Remodelling a nanobody against a cupin domain protein

The starting design was a 118-residue nanobody modelled against the edge and flank of a strand-rich patch on a cupin domain-containing protein.

Target: MSDENTGSTGEVQLDNGVFRVTKWTIEPDGVIPMHKHEYEYVVVPMVTDTMVVQNSDGTQINAELEAGVSYTRAAGAEHEVSNPGGSAAVVFVEIERL

Starting nanobody: EVQLVESGGGLVQPGGSLRLSCAASGYTISTLTMGWYRQAPGKGREFVAAIGSRGRTNYADSVKGRFTISRDNSKNTVYLQMNSLRAEDTAVYYCAAHDWRDDKNVYWGQGTQVTVSS

Computed backbone of the complex, before any changes:
Amino acid sequence: MSDENTGSTGEVQLDNGVFRVTKWTIEPDGVIPMHKHEYEYVVVPMVTDTMVVQNSDGTQINAELEAGVSYTRAAGAEHEVSNPGGSAAVVFVEIERL
Amino acid sequence: EVQLVESGGGLVQPGGSLRLSCAASGYTISTLTMGWYRQAPGKGREFVAAIGSRGRTNYADSVKGRFTISRDNSKNTVYLQMNSLRAEDTAVYYCAAHDWRDDKNVYWGQGTQVTVSS
């Protein structure tokens, strides 16, 4: 998902009907606006940095990414992800299991 | 099992200060995002502040410049320093711990009352 004034870019690298792989870049002060994940997915951080996750239930989490240290998320997550006050872009790859 | 116990709440006049503490047991908080939330009577729970495992902080706009979240991993404790308190800060304040790598692990304290009244 990309919006010209969000400061984030999603590049679909692969979609073969089983997996969809998207590389996300969130520039300093950028945001991936509120969205809901229909599928479970793996996150592969490409950098060691912090991103802020604002969940639809009102919780807010500082995700302390470590480059190359992957984790999973269940389907149904609904959140906004941002890089407020960052000095560099936050970059990660999402792998959805369709 | 993780248990979170808040303390430090009370009655304070506008412009005053309070320091909340959240002591964790049953798990080491060093890898967790710790946060403070509040719920005023008749309102939904609202985010106040969060601090990541590497110490980066975030605040709700309504409290920026007045509240400071901090953590002391050696004491397994997180704090909220609240300055320049206002009537609208009156709420039950909850500590929360979240393992951001597993969105099913959110732990909540039982809350401590903060009342700002003249």

Numbering runs sequentially along each chain, not by an antibody scheme. All structures and effects described here were computed by structure prediction, not measured.

The binder lay along target residues 59 to 66. Its framework residues Tyr37, Phe47 and Trp108 covered the target's Thr59 and Gln60, while Thr33 in CDR1 and His98 in CDR3 rested on target Ile61. From CDR2, Arg54 and Arg56 reached acidic target side chains. In CDR3, Trp100 spread across target Ile61, Ala63, Glu64, Leu65 and Tyr71, and Asp103 paired with target Arg73. Each round made replacements in the working design, the best binder up to that point.

1. Following replacement of Lys104 with Tyr in CDR3, the predicted complex was about equally stable. Neither side chain touched the target steadily, and a new hydrogen bond from binder Asp103 to the target's Ala74 backbone brought no clear benefit. The starting design was retained.

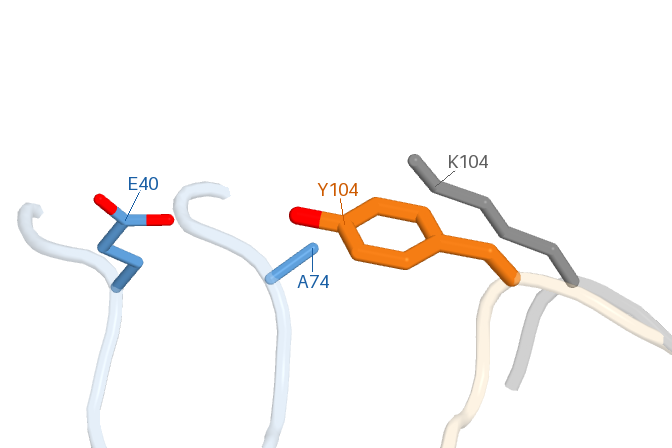
Lys104 to Tyr near target Glu40 and Ala74, with the old side chain gray, the new one orange and target residues blue. In every panel, a dashed line is a polar contact in that particular model; the text counts only contacts that most of the models share.

2. Relative to the working design, Thr31 to Ser, Leu32 to Tyr and Thr33 to Gln in CDR1 gave a roughly equivalent predicted binder. Positions 31 and 32 made no lasting contact. Gln33 added hydrogen bonds to target Gln60 and Asn62, but binder Arg54 lost its salt bridge to target Glu64, perhaps offsetting them. The set was dropped.

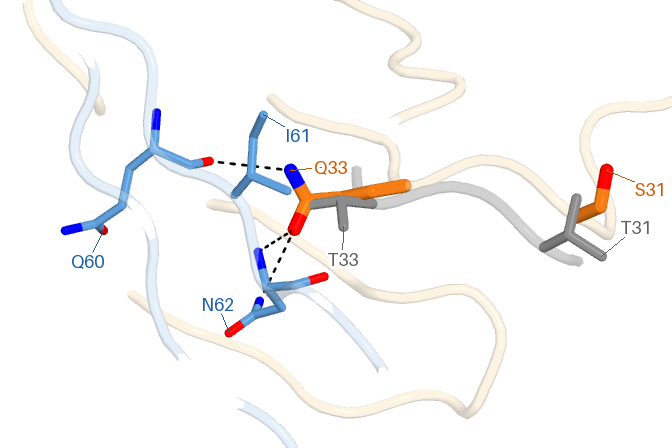
Thr33 to Gln and Thr31 to Ser, with target Gln60, Ile61 and Asn62.

3. As a result of Thr33 to Pro, His98 to Asp and Trp100 to Ile, predicted affinity was lost. All three original residues had touched target Ile61, and the variant could not be placed reliably. Stripping that hydrophobic cover was a plausible cause, though no single replacement could be blamed.

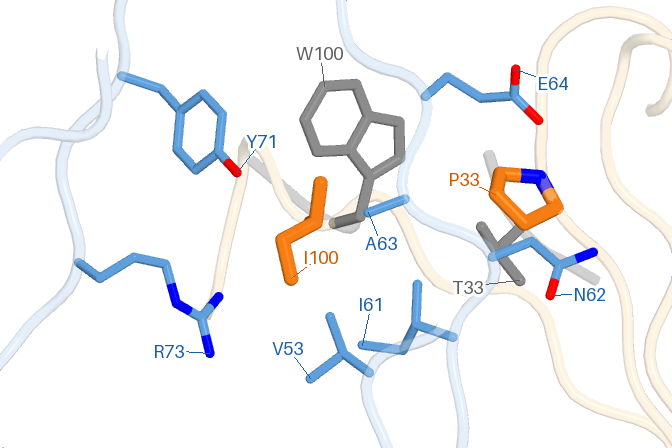
Trp100 to Ile and Thr33 to Pro, with target Ile61 through Glu64, Tyr71 and Arg73.

4. According to the prediction, Gly52 to His with Ser53 to His made the binder worse at holding the target. These small CDR2 residues had only grazed target Glu64 and, for Gly52, Asn62. No dependable pose emerged, suggesting too little room for two rings.

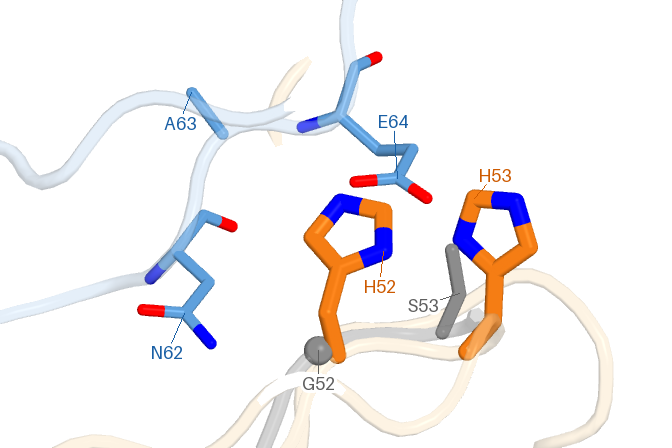
Gly52 to His and Ser53 to His, with target Asn62, Ala63 and Glu64.

5. Thr33 to Asn registered a rise in predicted affinity and entered the working design. Like threonine, asparagine lay against target Ile61 and hydrogen-bonded to the Asn62 backbone, so the contacts did not explain the gain.

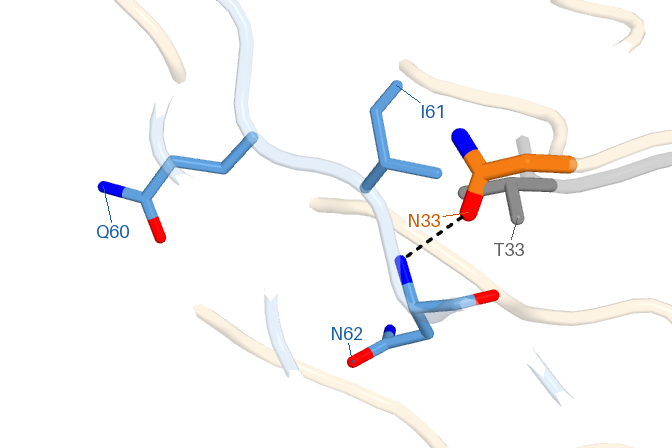
Thr33 to Asn, with target Gln60, Ile61 and Asn62.

6. When the binder carried Trp100 to Met, its predicted affinity fell, and its position became uncertain. A flexible methionine probably could not substitute for the broad indole that had spanned the target from Ile61 to Tyr71. Trp100 stayed.

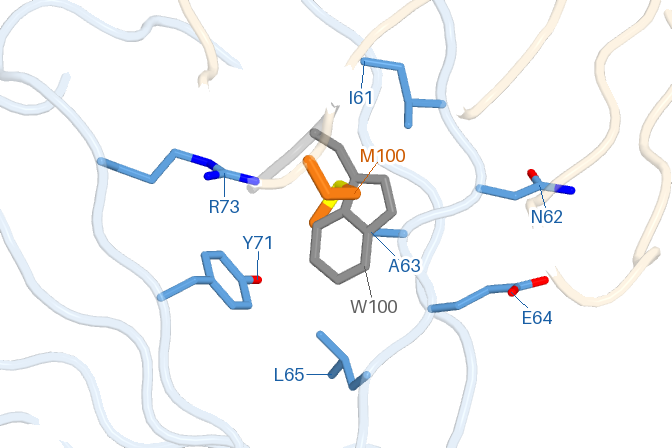
Trp100 to Met, with target Ile61 through Leu65, Tyr71 and Arg73.

7. Following Arg54 to Lys and Arg56 to Ile, the modelled complex was less stable and had no well-defined arrangement. Arg54 had formed salt bridges with target Glu64 and Glu66 and bonded to the backbone of Asp49, Glu64 and Leu65. Lysine keeps the charge but has fewer hydrogen-bond donors. That may have mattered, although Arg56, which had lain on target Thr50, changed too.

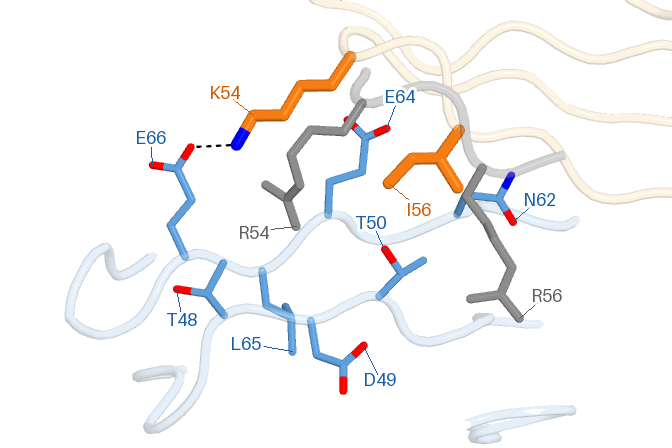
Arg54 to Lys and Arg56 to Ile, with target Asp49, Thr50, Glu64 and Glu66.

8. Against the working design, Arg54 to Gln with Asp103 to Gln made a poorer predicted binder. Gln54 still touched target Glu64, and Gln103 hydrogen-bonded to target Arg73, but the salt bridges at both sites were gone. Neutral amides apparently could not replace the charges at one or both.

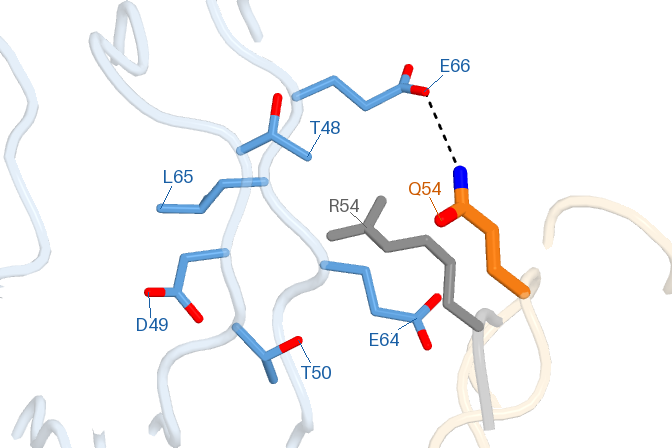
Arg54 to Gln, with target Asp49, Glu64, Leu65 and Glu66.

9. Gly55 to Lys cost predicted affinity. The glycine backbone had hydrogen-bonded to target Glu64, whereas lysine only brushed that residue despite its complementary charge. This CDR2 turn may need a backbone shape that glycine adopts more easily.

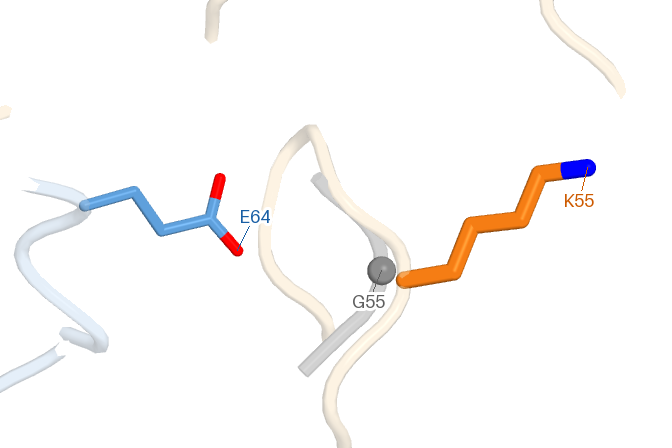
Gly55 to Lys, with target Glu64.

10. In the prediction, Gly52 to Phe left the binder far worse at holding the target, with no convincing pose. As in round 4, a ring probably crowded the close approach of CDR2 to target Asn62 and Glu64.

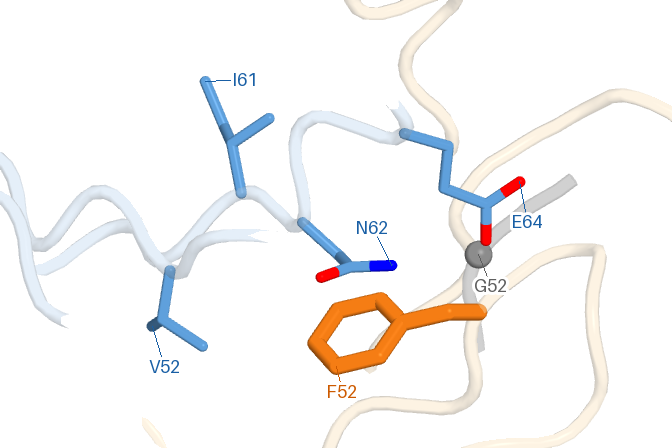
Gly52 to Phe, with target Val52, Ile61, Asn62 and Glu64.

11. For Arg54 to Ile, the computed affinity went down. Isoleucine kept the packing and its own backbone bond to target Glu64, but lost the salt bridges and the bonds to the target backbone. This isolated the value of Arg54, which probably lay in its guanidinium group.

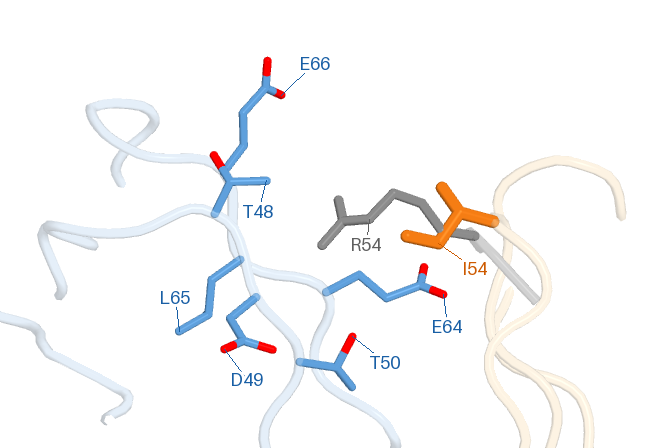
Arg54 to Ile, with target Asp49, Glu64, Leu65 and Glu66.

12. With Lys104 to Tyr and Val106 to Asp in CDR3, predicted affinity rose, and both were carried forward. Tyr104 now rested on target Ala74, while position 106 remained out of steady contact. Tyr104 alone had been neutral in round 1, so its partner Asp106 or the intervening Asn33 may have contributed.

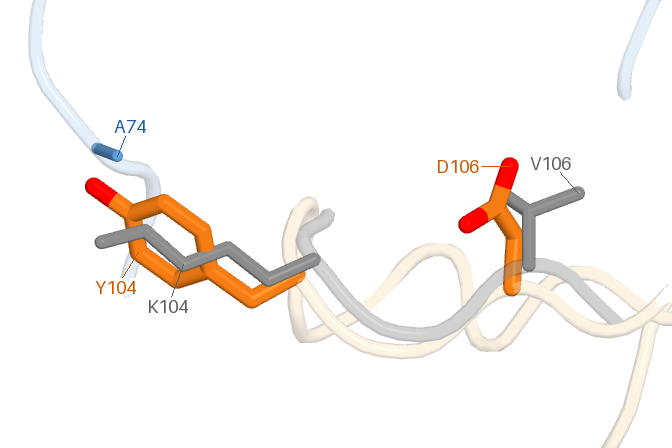
Lys104 to Tyr and Val106 to Asp, with target Ala74.

13. After Trp100 to Tyr, the predicted complex was less stable. Tyrosine still covered target Ile61, Ala63 and Glu64 but no longer reached Leu65 or Tyr71, and several CDR2 bonds to Glu64 disappeared. Together with round 6, this suggested that the site needed the full breadth of tryptophan.

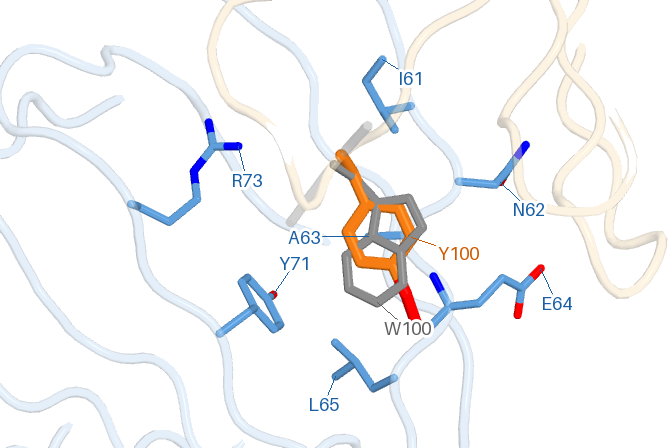
Trp100 to Tyr, with target Ile61 through Leu65, Tyr71 and Arg73.

14. Compared with the working design, Arg56 to Ser gave a better predicted binder and was adopted. Arginine had reached out to target Thr50 and the Pro84 backbone. Serine instead added side-chain hydrogen bonds to target Asn62 and Glu64, and binder Asp102 gained bonds to target Thr72. A short hydroxyl may have let the loop seat better, even though Arg54 lost its salt bridge to Glu64.

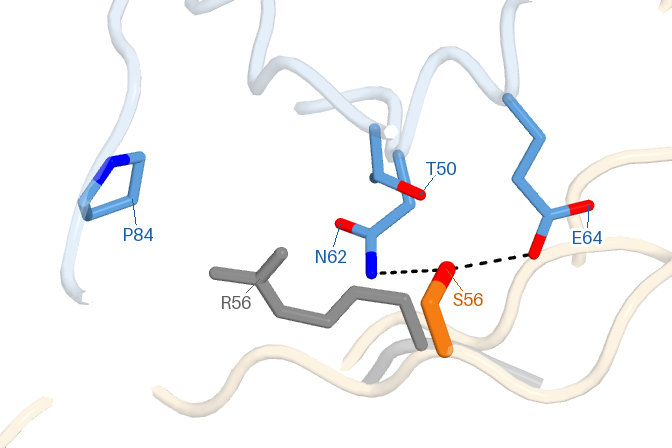
Arg56 to Ser, with target Thr50, Asn62, Glu64 and Pro84.

15. As a result of Asn33 to Arg, a great deal of predicted affinity was lost, and no trustworthy pose remained. The long, charged side chain probably did not fit where asparagine had met target Ile61 and the Asn62 backbone.

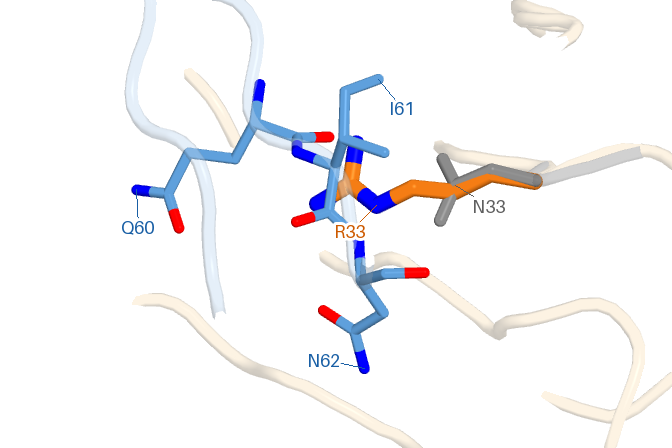
Asn33 to Arg, laid onto the earlier design's pose, with target Gln60, Ile61 and Asn62.

16. By the prediction, Asn33 to Tyr with Asp102 to His made the binder much worse at holding the target. The variant could not be placed with confidence. Bulk at position 33 was again a suspect, but Asp102 had bonded to target Thr72, and the effects could not be separated.

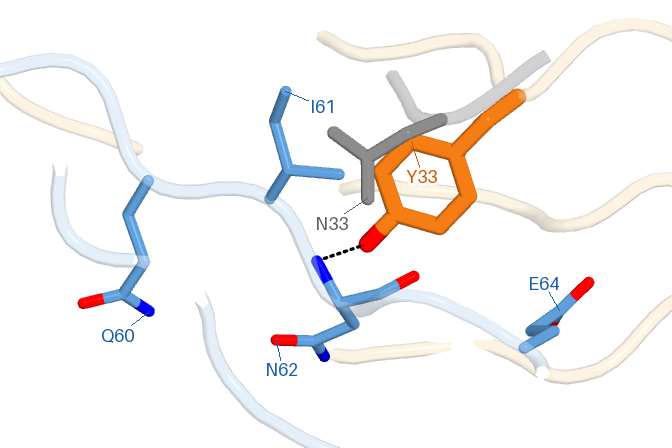
Asn33 to Tyr, with target Gln60, Ile61, Asn62 and Glu64.

17. Ala50 to Ser, Ser53 to Asp and Asn58 to Ser in CDR2 moved predicted affinity up, and all joined the working design. Ala50 had hardly touched the target, and Asn58 had bonded to target Gln60; both new serines bonded to target Asn62. Asp53 lay against target Glu64 instead of hydrogen-bonding to it, and binder Arg54 recovered its salt bridge there. The hydroxyls plausibly helped, but none of the three was tested alone.

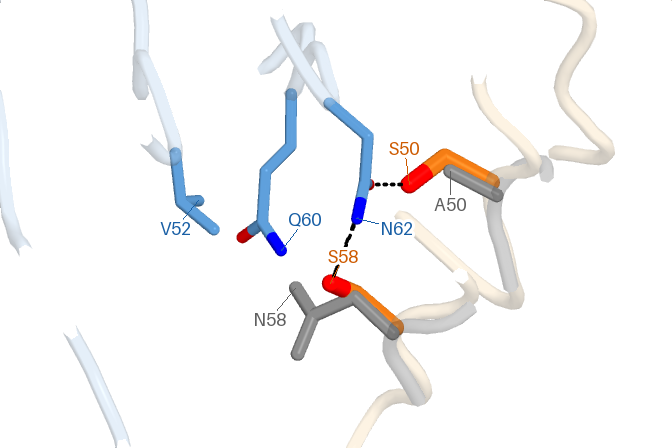
Asn58 to Ser and Ala50 to Ser, with target Val52, Gln60 and Asn62.

18. When the binder carried Asn33 to Gly, predicted affinity held about steady, although the contacts with target Ile61 and Asn62 vanished. In this background, avoiding bulk at position 33 seemed to matter more than making those contacts. Asn33 was retained.

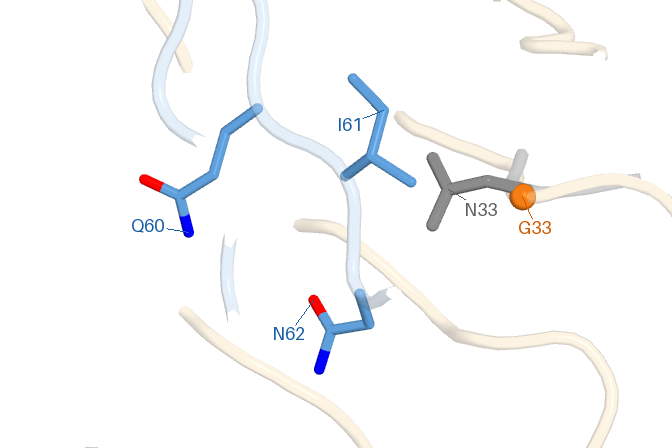
Asn33 to Gly, with target Gln60, Ile61 and Asn62.

19. Following Ser50 to Asn, Asp53 to Leu and Arg54 to Ile, the modelled complex was far less stable. Asn50 still bonded to target Asn62, and Leu53 made a backbone bond to target Glu64, but the polar network of Arg54 was gone and binder Trp100 slipped off target Leu65. Ile54 had hurt by itself in round 11, and the others may have deepened the loss.

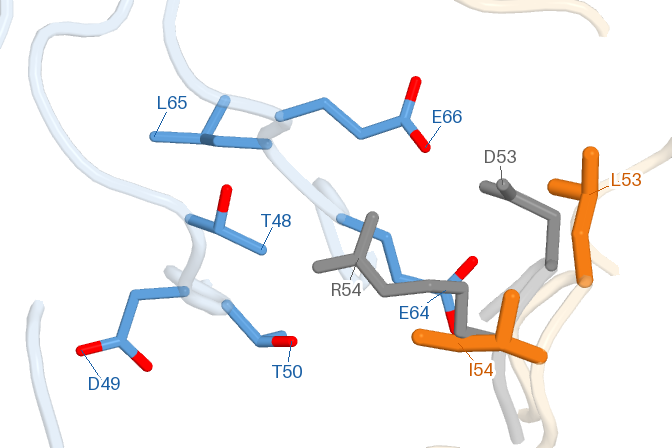
Arg54 to Ile and Asp53 to Leu, with target Asp49, Glu64, Leu65 and Glu66.

The design from round 17 was the best overall, with a confidently modelled interface and far better predicted binding than the start. It carried Asn33, Ser50, Asp53, Ser56, Ser58, Tyr104 and Asp106.

Final nanobody: EVQLVESGGGLVQPGGSLRLSCAASGYTISTLNMGWYRQAPGKGREFVASIGDRGSTSYADSVKGRFTISRDNSKNTVYLQMNSLRAEDTAVYYCAAHDWRDDYNDYWGQGTQVTVSS

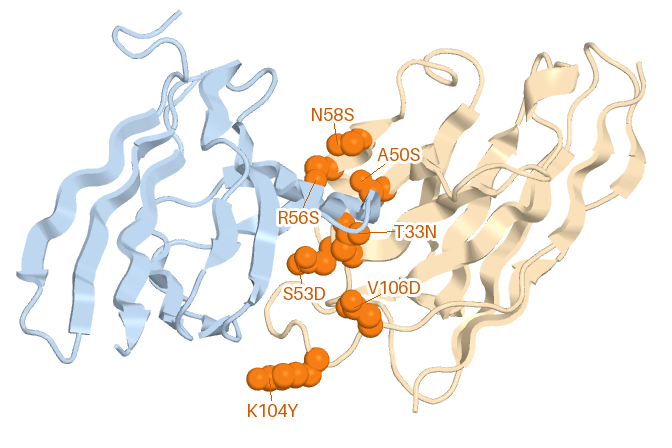
The final complex, with the target pale blue, the binder pale orange and side chains that differ from the start as orange spheres.

For this target, the predictions favor two anchors on the binder: tryptophan at 100, spanning target Ile61, Ala63, Leu65 and Tyr71, and arginine at 54, engaging target Glu64 and the nearby backbone. They favor small hydroxyl side chains around target Asn62 and Glu64, shown singly at binder position 56 and only within a group at 50 and 58. Glycine is preferred at 52 and 55, and a compact residue such as asparagine at 33. The framework aromatics over target Thr59 and Gln60 persisted but were never varied, and Asp103 beside target Arg73 was never tested alone. The predictions disfavor arginine at 33, rings at 52, lysine at 55, a smaller residue at 100 and loss of the guanidinium at 54.